Changing an antibody Fv against cytochrome c-554

The target is cytochrome c-554 from Methylosinus trichosporium.

Target sequence: AGDPAAGEKVFNKCKACHQVGETAKNAVAPELNGIDGRKSASAEGYNYSEPFKALGITWDEAQFKEFIKNPKAKVPGTKMIFPGLSSENDQANVWAYLSQFGADGKKK

Starting Fv (each chain numbered sequentially; H: is heavy, L: is light, and target residues have no prefix): VH: QVQLVQSGAEVKKPGASVKVSCKASGYTIIRHLMNWVRQAPGQGLEWMGWINPGSGVTDYAQKVQGRVTMTADTSTSTAYMDLRSLRSDDTAVYYCARSLYSGDQLGEPVWGQGTTVTVSS VL: DIVMTQTPLSLSVTPGQPASISCKSSQSLLYSNGDTYLYWYLQKPGQPPQLLIYEVSERASGVPDRFSGSGSGTDFTLKISRVEAEDVGIYYCMQEDFFRWTFGQGTKVEIK

Co-folded model of the target and the binder:
């Protein structure tokens, strides 16, 4: 299992666009509260690209790790500017960090 | 008709601070990162950092870390770059430039017109 | 930090002739997503930079097809098939790595 504290440091690569926590908002990209078990392209009020709307999955650790390793492979046509995380430890750690947050932004 | 309009030229003495504004129109300022880039006379482009206007999160170039603060006011659609403890080698044209991408979508490349800051005794 | 090195730093070109500018990065810009965030800008005298090329080879909207970008890994090239008077200015390559930008030193293109 991943380490949430290490994952928070990895999440710094995502903070350019994404937020988590009680004050998180959609902005450049959607907020990520409650990501574990959340349907893809479902953050309320965010206007997703057509490739993302068509994805049709429910996020879990496996789907998330596949996505952040190579977003374009997972979501063909995405223009999300993210080089990818090839480290399996980083992938597991950032998931551990994100999965702590419920839909309301509170830690479980 | 996306536009970034910057504040006017500034003349400062060493040790002072300058705050350059960048007012956005034609789009929702929170949808893009806002970058700041400067160019000393006769020199190349130097990236200073970015701000996410929606979250307030920033990342600064090492050369200006500790002297720069970037902020945004979403109610007026304006981004700011505040540079402190000015030195003569901070004399430059300062640009705001929004990110090309917004989330997973391609946007438009937009730069402000530039703000000349002159630091001289 | 990634260092971007341009060559040449200055070009003097007869109108109608081709020009070629090289940009080398200190480390590979090929990311695990298969993309490379390598840009080319033109800064005309007295103007802000304008985007010519993004993602190595994609022309920005309104950019004439006489401009082309190519390359991979650490080596990138901007070509102008026929230089025109309006192409005068300083050309910059720029890389983006987790949203941090690094510019090359610039290549001044003049008409002789």
């Amino acid at each position: 299992a991943g380490d949430p504290a290490a994952g928070e440091k990895v999440f710094n690569k995502c903070k350019a666009c994404h937020q988590v926590g009680e004050t998180a908002k959609n902005a450049v990209a959607p907020e990520l509260n409650g990501i574990d078990g959340r349907k893809s392209a479902s953050a309320e009020g965010y206007n997703y690209s057509e490739p993302f709307k068509a994805l049709g999955i429910t996020w879990d650790e496996a789907q998330f790790k596949e996505f952040i390793k190579n977003p374009k492979a997972k979501v063909p046509g995405t223009k999300m500017i993210f080089p990818g995380l090839s480290s399996e430890n980083d992938q597991a750690n950032v998931w551990a960090y994100l999965s702590q947050f419920g839909a309301d932004g509170k830690k479980k | 008709q996306v536009q970034l309009v910057q504040s006017g030229a500034e003349v400062k003495k060493p040790g002072a601070s300058v705050k350059v504004s960048c007012k956005a129109s034609g789009y929702t300022i929170i949808r893009h990162l806002m970058n700041w880039v400067r160019q000393a006379p006769g020199q190349g482009l130097e990236w200073m950092g970015w701000i996410n206007p929606g979250s307030g999160v920033t990342d600064y170039a090492q050369k200006v870390q500790g002297r720069v603060t970037m902020t945004a006011d979403t109610s007026t659609s304006t981004a700011y770059m505040d540079l402190r403890s000015l030195r003569s080698d901070d004399t430059a044209v300062y640009y705001c430039a929004r990110s090309l991408y917004s989330g997973d979508q391609l946007g438009e490349p937009v730069w402000g017109q530039g703000t000349t800051v002159t630091v001289s005794s | 930090d990634i260092v971007m090195t341009q060559t040449p730093l200055s070009l003097s070109v007869t109108p109608g002739q081709p020009a070629s500018i090289s940009c080398k990065s200190s480390q590979s810009l090929l990311y695990s997503n298969g993309d490379t965030y390598l840009y080319w800008y033109l800064q005309k005298p007295g103007q802000p930079p304008q985007l010519l090329i993004y993602e190595v080879s994609e022309r920005a909207s309104g950019v004439p097809d006489r401009f082309s970008g190519s390359g991979s890994g650490t080596d990138f090239t901007l070509k102008i098939s026929r230089v025109e008077a309006e192409d005068v200015g300083i050309y910059y390559c720029m890389q983006e790595d987790f949203f941090r930008w690094t510019f090359g030193q610039g290549t001044k293109v003049e008409i002789k």

All structures and binding effects here come from computation, not measurement.

The first candidate is H:D104Q. The aspartate, in CDR-H3, hydrogen bonds to S49, pairs backbones with K79 and rests on M80. Here H:D104Q lowers predicted binding. Glutamine lies along T78 through I81 and adds bonds to the target backbone, but S49 is released and H:I30 loses A27 and V28. The longer side chain may shift how the heavy chain sits. The starting Fv remains the parent, meaning the best design so far.

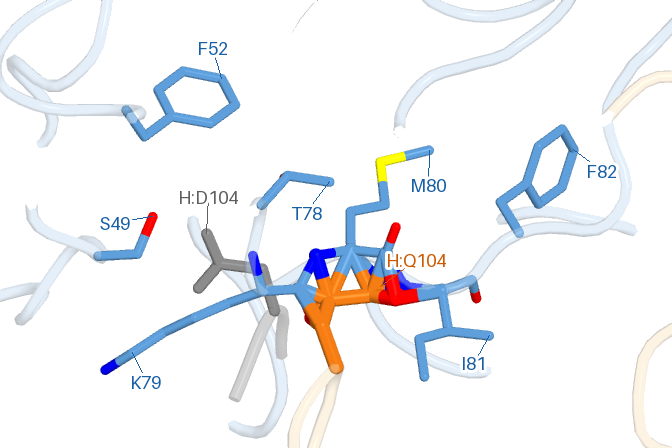
H:D104Q near S49 and T78 through F82, with the old side chain gray, the new one orange and target residues blue. Only one of the repeated predictions is pictured each time, with dashes for its possible hydrogen bonds; a bond that most other predictions lack is treated as absent in the text.

L:Y31E replaces a CDR-L1 tyrosine lying against P83. Bottom line on L:Y31E: predicted binding is essentially unaffected. Glutamate also reaches P83, so this contact seems not to need a ring.

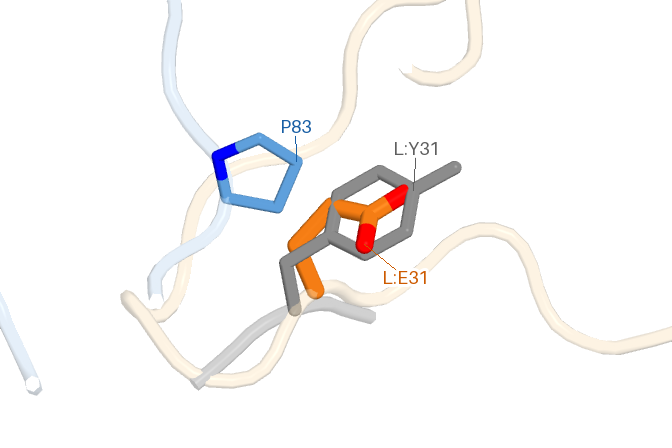
L:Y31E beside P83.

L:F98Y adds a hydroxyl to a CDR-L3 ring touching K13, F82 and P83. Judged against the parent, this candidate's modelled hold is neither firmer nor looser. Tyrosine keeps those contacts and bonds to the G84 backbone, perhaps just trading away a bond to water.

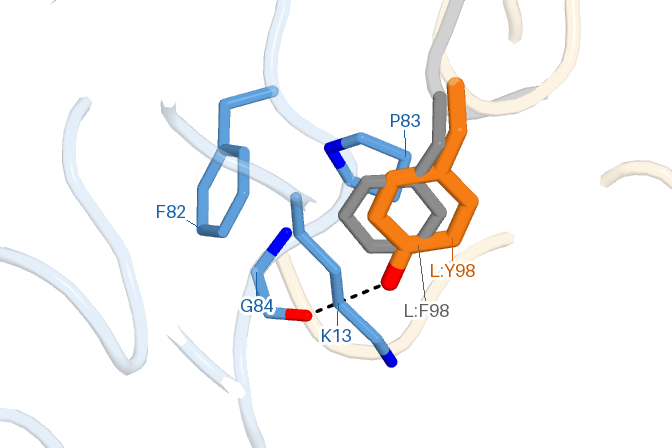
L:F98Y among K13, F82, P83 and G84.

H:G103E, L:S32L and L:F99K come together. The glycine pairs backbones with V28, the serine bonds with K69, N70 and P83, and the phenylalanine covers A16, C17 and I81. Here the trio sharply lowers predicted binding, and no reliable complex emerges. Crowding at the glycine, lost serine bonds or a charge on a nonpolar patch could each be responsible.

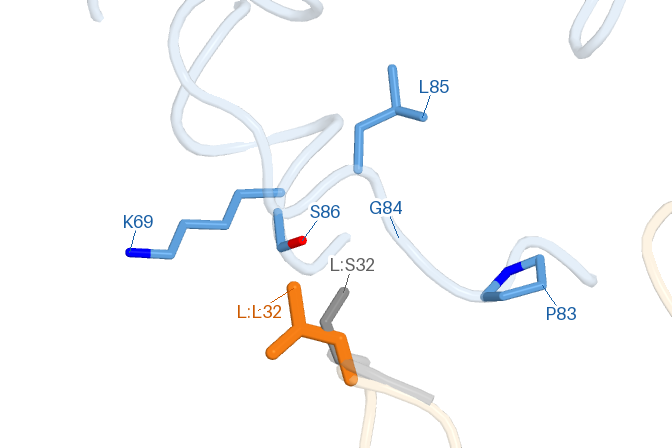
L:S32L near K69 and P83 through S86.

L:F99H alone swaps that CDR-L3 ring over A16, C17 and I81. The bottom line is about the same predicted binding. Histidine gives up C17 but keeps A16 and I81, suggesting a smaller, more polar ring is adequate.

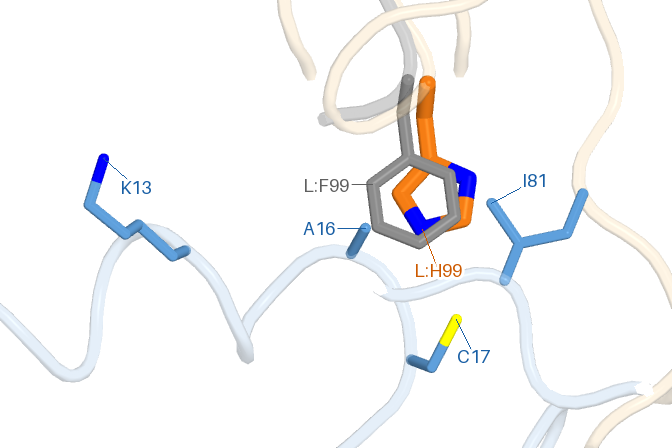
L:F99H with K13, A16, C17 and I81.

H:W50M replaces the CDR-H2 tryptophan that sits against A16. Compared with the parent's, its expected hold on the target is looser. The modelled arrangement is too uncertain to read contacts from, but flexible methionine may be a poor substitute for a broad, rigid ring.

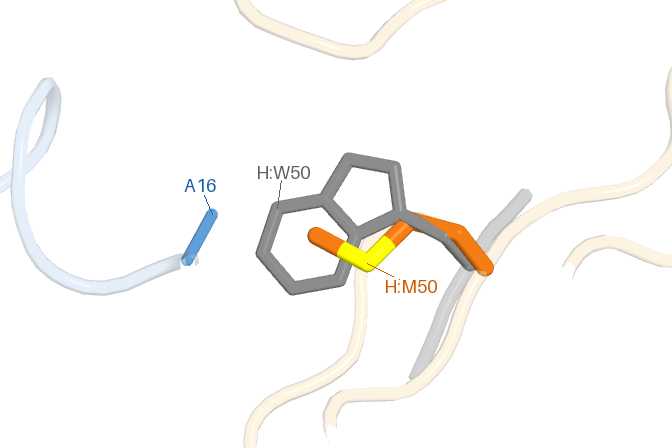
H:W50M beside A16.

H:R31W changes a CDR-H1 arginine that only grazes A27 and V28. Here H:R31W raises predicted binding. Tryptophan settles against N26, A27 and Y46, while H:I30 gives up A27. The ring probably buries surface that the flexible, charged arginine left underused. This candidate becomes the parent.

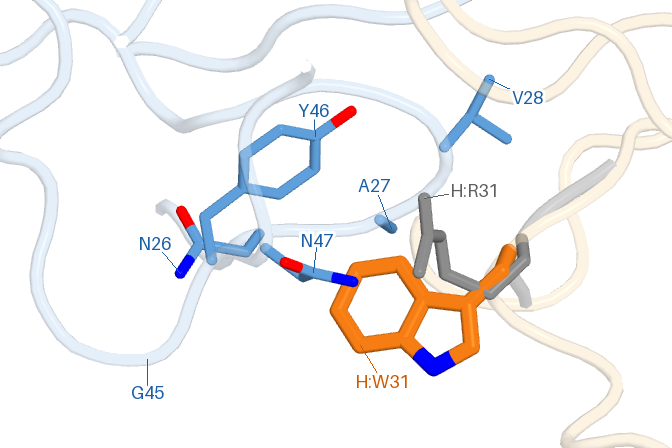
H:R31W near N26, A27, V28 and Y46.

H:N52R, L:S32L and L:Y37I alter an asparagine bonded to the A16 backbone, the serine bonded to K69 and P83, and a tyrosine on I81. Bottom line on this set: much poorer predicted binding. There is no dependable structure to inspect. Both sets containing L:S32L fare badly, which makes it a suspect, but neither isolates it.

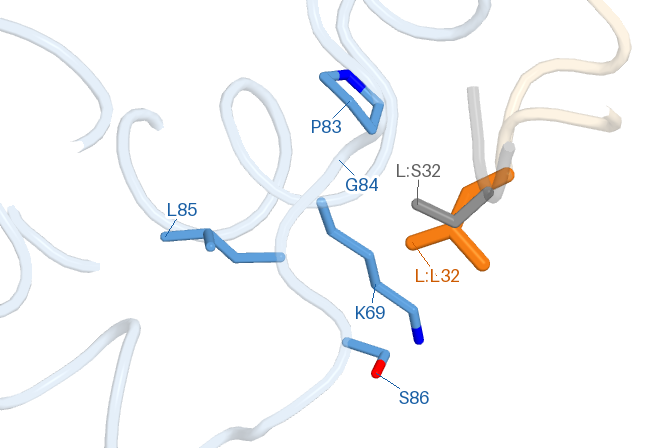
L:S32L with K69, P83 and G84.

H:Q105E puts a charge on a CDR-H3 residue that bonds to the N47 backbone and touches S49. Against the parent, the computed hold is looser. Glutamate merely brushes S49 and K79, and the salt bridge from L:E55 to K79 disappears. A likely cause is that glutamate cannot donate a hydrogen bond to a backbone carbonyl as glutamine can.

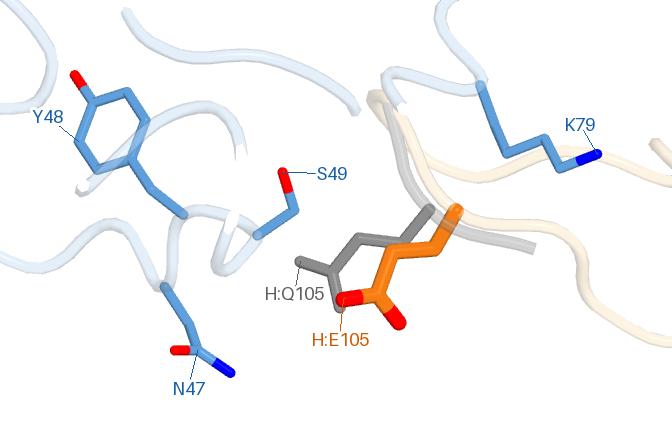
H:Q105E near N47, Y48, S49 and K79.

H:D104Q, H:Q105F and L:F98V are combined next. The aspartate contacts S49 and T78 through M80, the glutamine N47 and S49, and the phenylalanine K13, F82 and P83. Here the combination lowers expected binding. H:Q104 bonds to S49 and touches F52 but leaves T78 through M80, H:F105 lies along N47 through S49 without the hydrogen bond, and L:V98 misses F82. Any of these losses could matter.

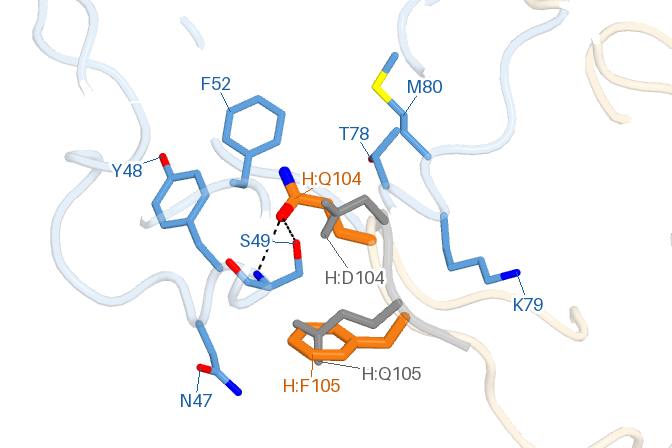
H:D104Q and H:Q105F near N47 through S49, F52 and T78 through M80.

H:I30T changes a CDR-H1 residue whose contact is a backbone pairing with V28. The bottom line is poorer predicted binding. The pairing survives, but neighbouring H:W31 loses N26, so isoleucine may help position that ring.

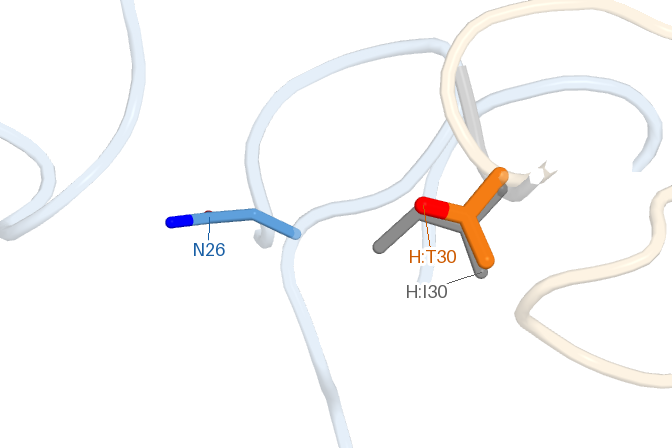
H:I30T beside N26.

L:Y37W enlarges the CDR-L1 ring resting on I81. Judged against the parent, the modelled hold is slightly firmer. Tryptophan spans I81, F82 and P83, while L:S32 and L:N33 lose their backbone pairings with P83. That trade may explain the small size of the gain. The change joins H:R31W in the parent.

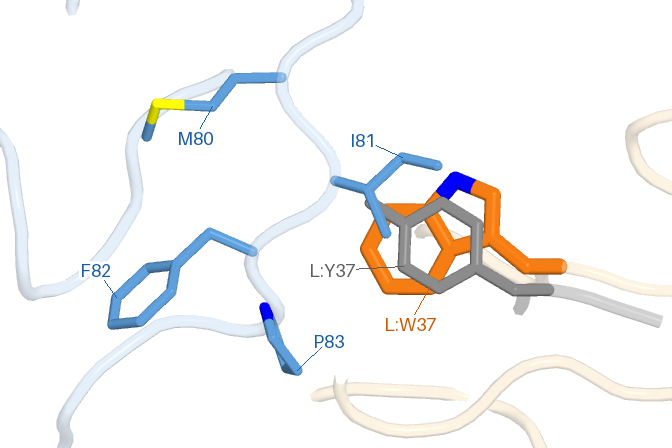
L:Y37W alongside M80 through P83.

H:W31R puts arginine back where tryptophan covers N26, A27 and Y46. Here the reversal lowers predicted binding. Arginine bonds to the A27 backbone and both bonds to and touches Y46, yet broad ring packing appears to be worth more on this patch.

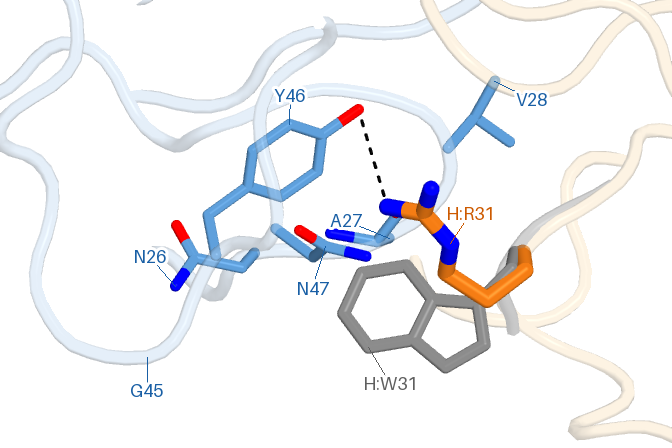
H:W31R near N26, A27, V28 and Y46.

L:Y31D, L:W37L and L:F99H replace three rings: the first on P83, the second on I81 through P83, and the third on A16, C17 and I81. Bottom line on these changes: predicted binding is roughly unaffected. The new residues keep P83, I81 and A16 respectively, and H:D104 shifts toward S49. The contacts do not explain why so much packing can go. The parent stays.

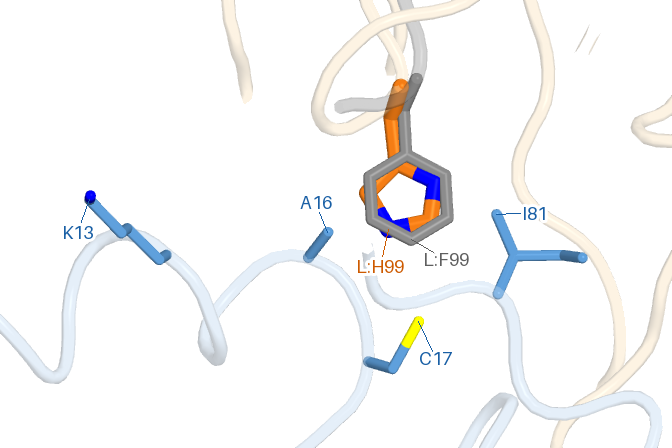
L:F99H near A16, C17 and I81.

H:I30T is now tried on the parent carrying L:W37, where the isoleucine still pairs backbones with V28. Relative to that parent, the predicted hold is looser. Threonine keeps the pairing, but H:W31 loses N26, A27 and Y46, strengthening the idea that isoleucine supports its neighbour.

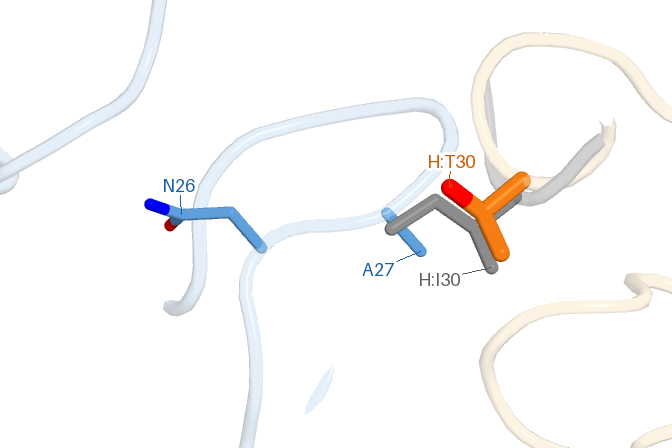
H:I30T beside N26 and A27.

H:V57A, L:Y31I and L:F99L trim a valine on K15, the tyrosine on P83 and the phenylalanine on A16, C17 and I81. Here the set lowers computed binding. Alanine hardly reaches K15, isoleucine keeps P83, and leucine keeps only I81. H:L33 also leaves A16, so thinner coverage there is a plausible cause, though no single change can be blamed.

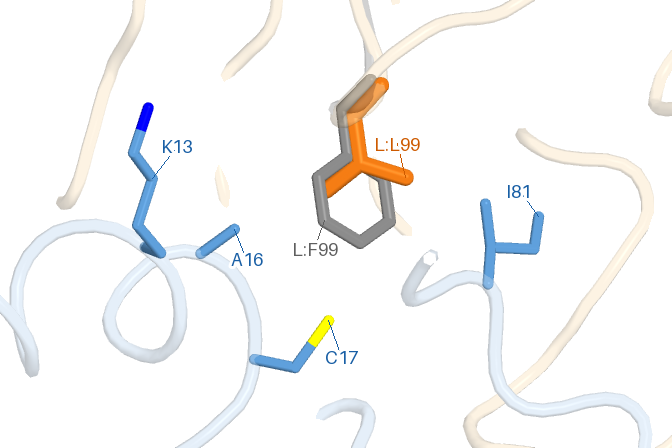
L:F99L with K13, A16, C17 and I81.

H:V57E places an acid at the CDR-H2 position touching K15. The bottom line is little difference in predicted binding. Glutamate rests against K15 without forming a salt bridge, perhaps because both charges remain well hydrated. The change is not kept.

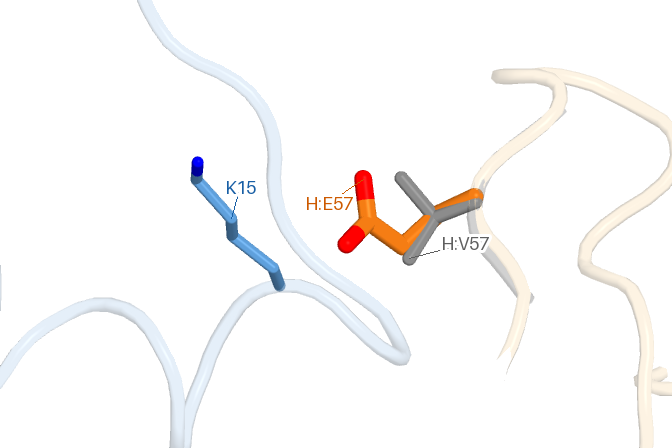
H:V57E beside K15.

H:H32Y, H:S99G and L:T36S fall in CDR-H1, CDR-H3 and CDR-L1. The histidine just skims V28, and the other two have no consistent target contact. Judged against the parent, the predicted hold is firmer, and all three are kept. The new residues touch the target no more than the old ones, while L:N33 regains its backbone pairing with P83 and H:V57 leaves K15. Direct contacts do not explain the gain, although altered loop shape might.

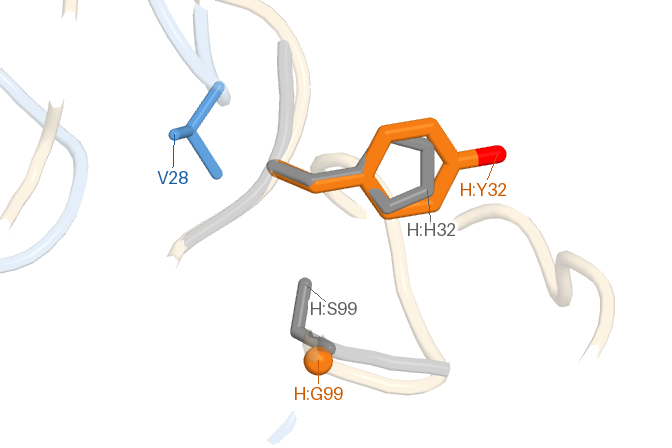
H:H32Y and H:S99G, shown with V28.

That candidate is the best overall, carrying H:R31W, H:H32Y, H:S99G, L:T36S and L:Y37W. It is predicted to bind far better than the starting Fv, with moderate confidence in the modelled interface.

Final sequence: VH: QVQLVQSGAEVKKPGASVKVSCKASGYTIIWYLMNWVRQAPGQGLEWMGWINPGSGVTDYAQKVQGRVTMTADTSTSTAYMDLRSLRSDDTAVYYCARGLYSGDQLGEPVWGQGTTVTVSS VL: DIVMTQTPLSLSVTPGQPASISCKSSQSLLYSNGDSWLYWYLQKPGQPPQLLIYEVSERASGVPDRFSGSGSGTDFTLKISRVEAEDVGIYYCMQEDFFRWTFGQGTKVEIK

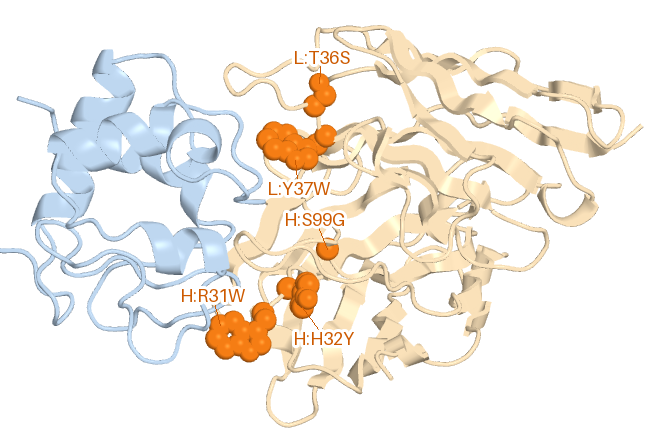
The whole final complex, with the target pale blue, the binder pale orange and side chains that differ from the start as orange spheres.

For this target, the predictions favor large rings on two patches: tryptophan at H:31 against N26, A27 and Y46, with H:I30 beside it, and, more modestly, tryptophan at L:37 over I81 through P83. They also favor keeping H:W50 on A16, the short acid H:D104 at S49 and T78 through M80, and the amide H:Q105 at the N47 backbone. H:Y32, H:G99 and L:S36 help as a group. L:D35 and L:E55 form salt bridges with K72 and K79, though neither is varied.

There is more freedom at L:31 and H:57, which accept glutamate, and at L:98 and L:99, which accept tyrosine and histidine respectively. The predictions disfavor threonine at H:30, methionine at H:50, glutamine at H:104 and glutamate at H:105. They are least favorable to combinations that put bulky or charged residues at the small hydrogen-bonding positions H:N52, H:G103 and L:S32, although the individual costs remain unknown.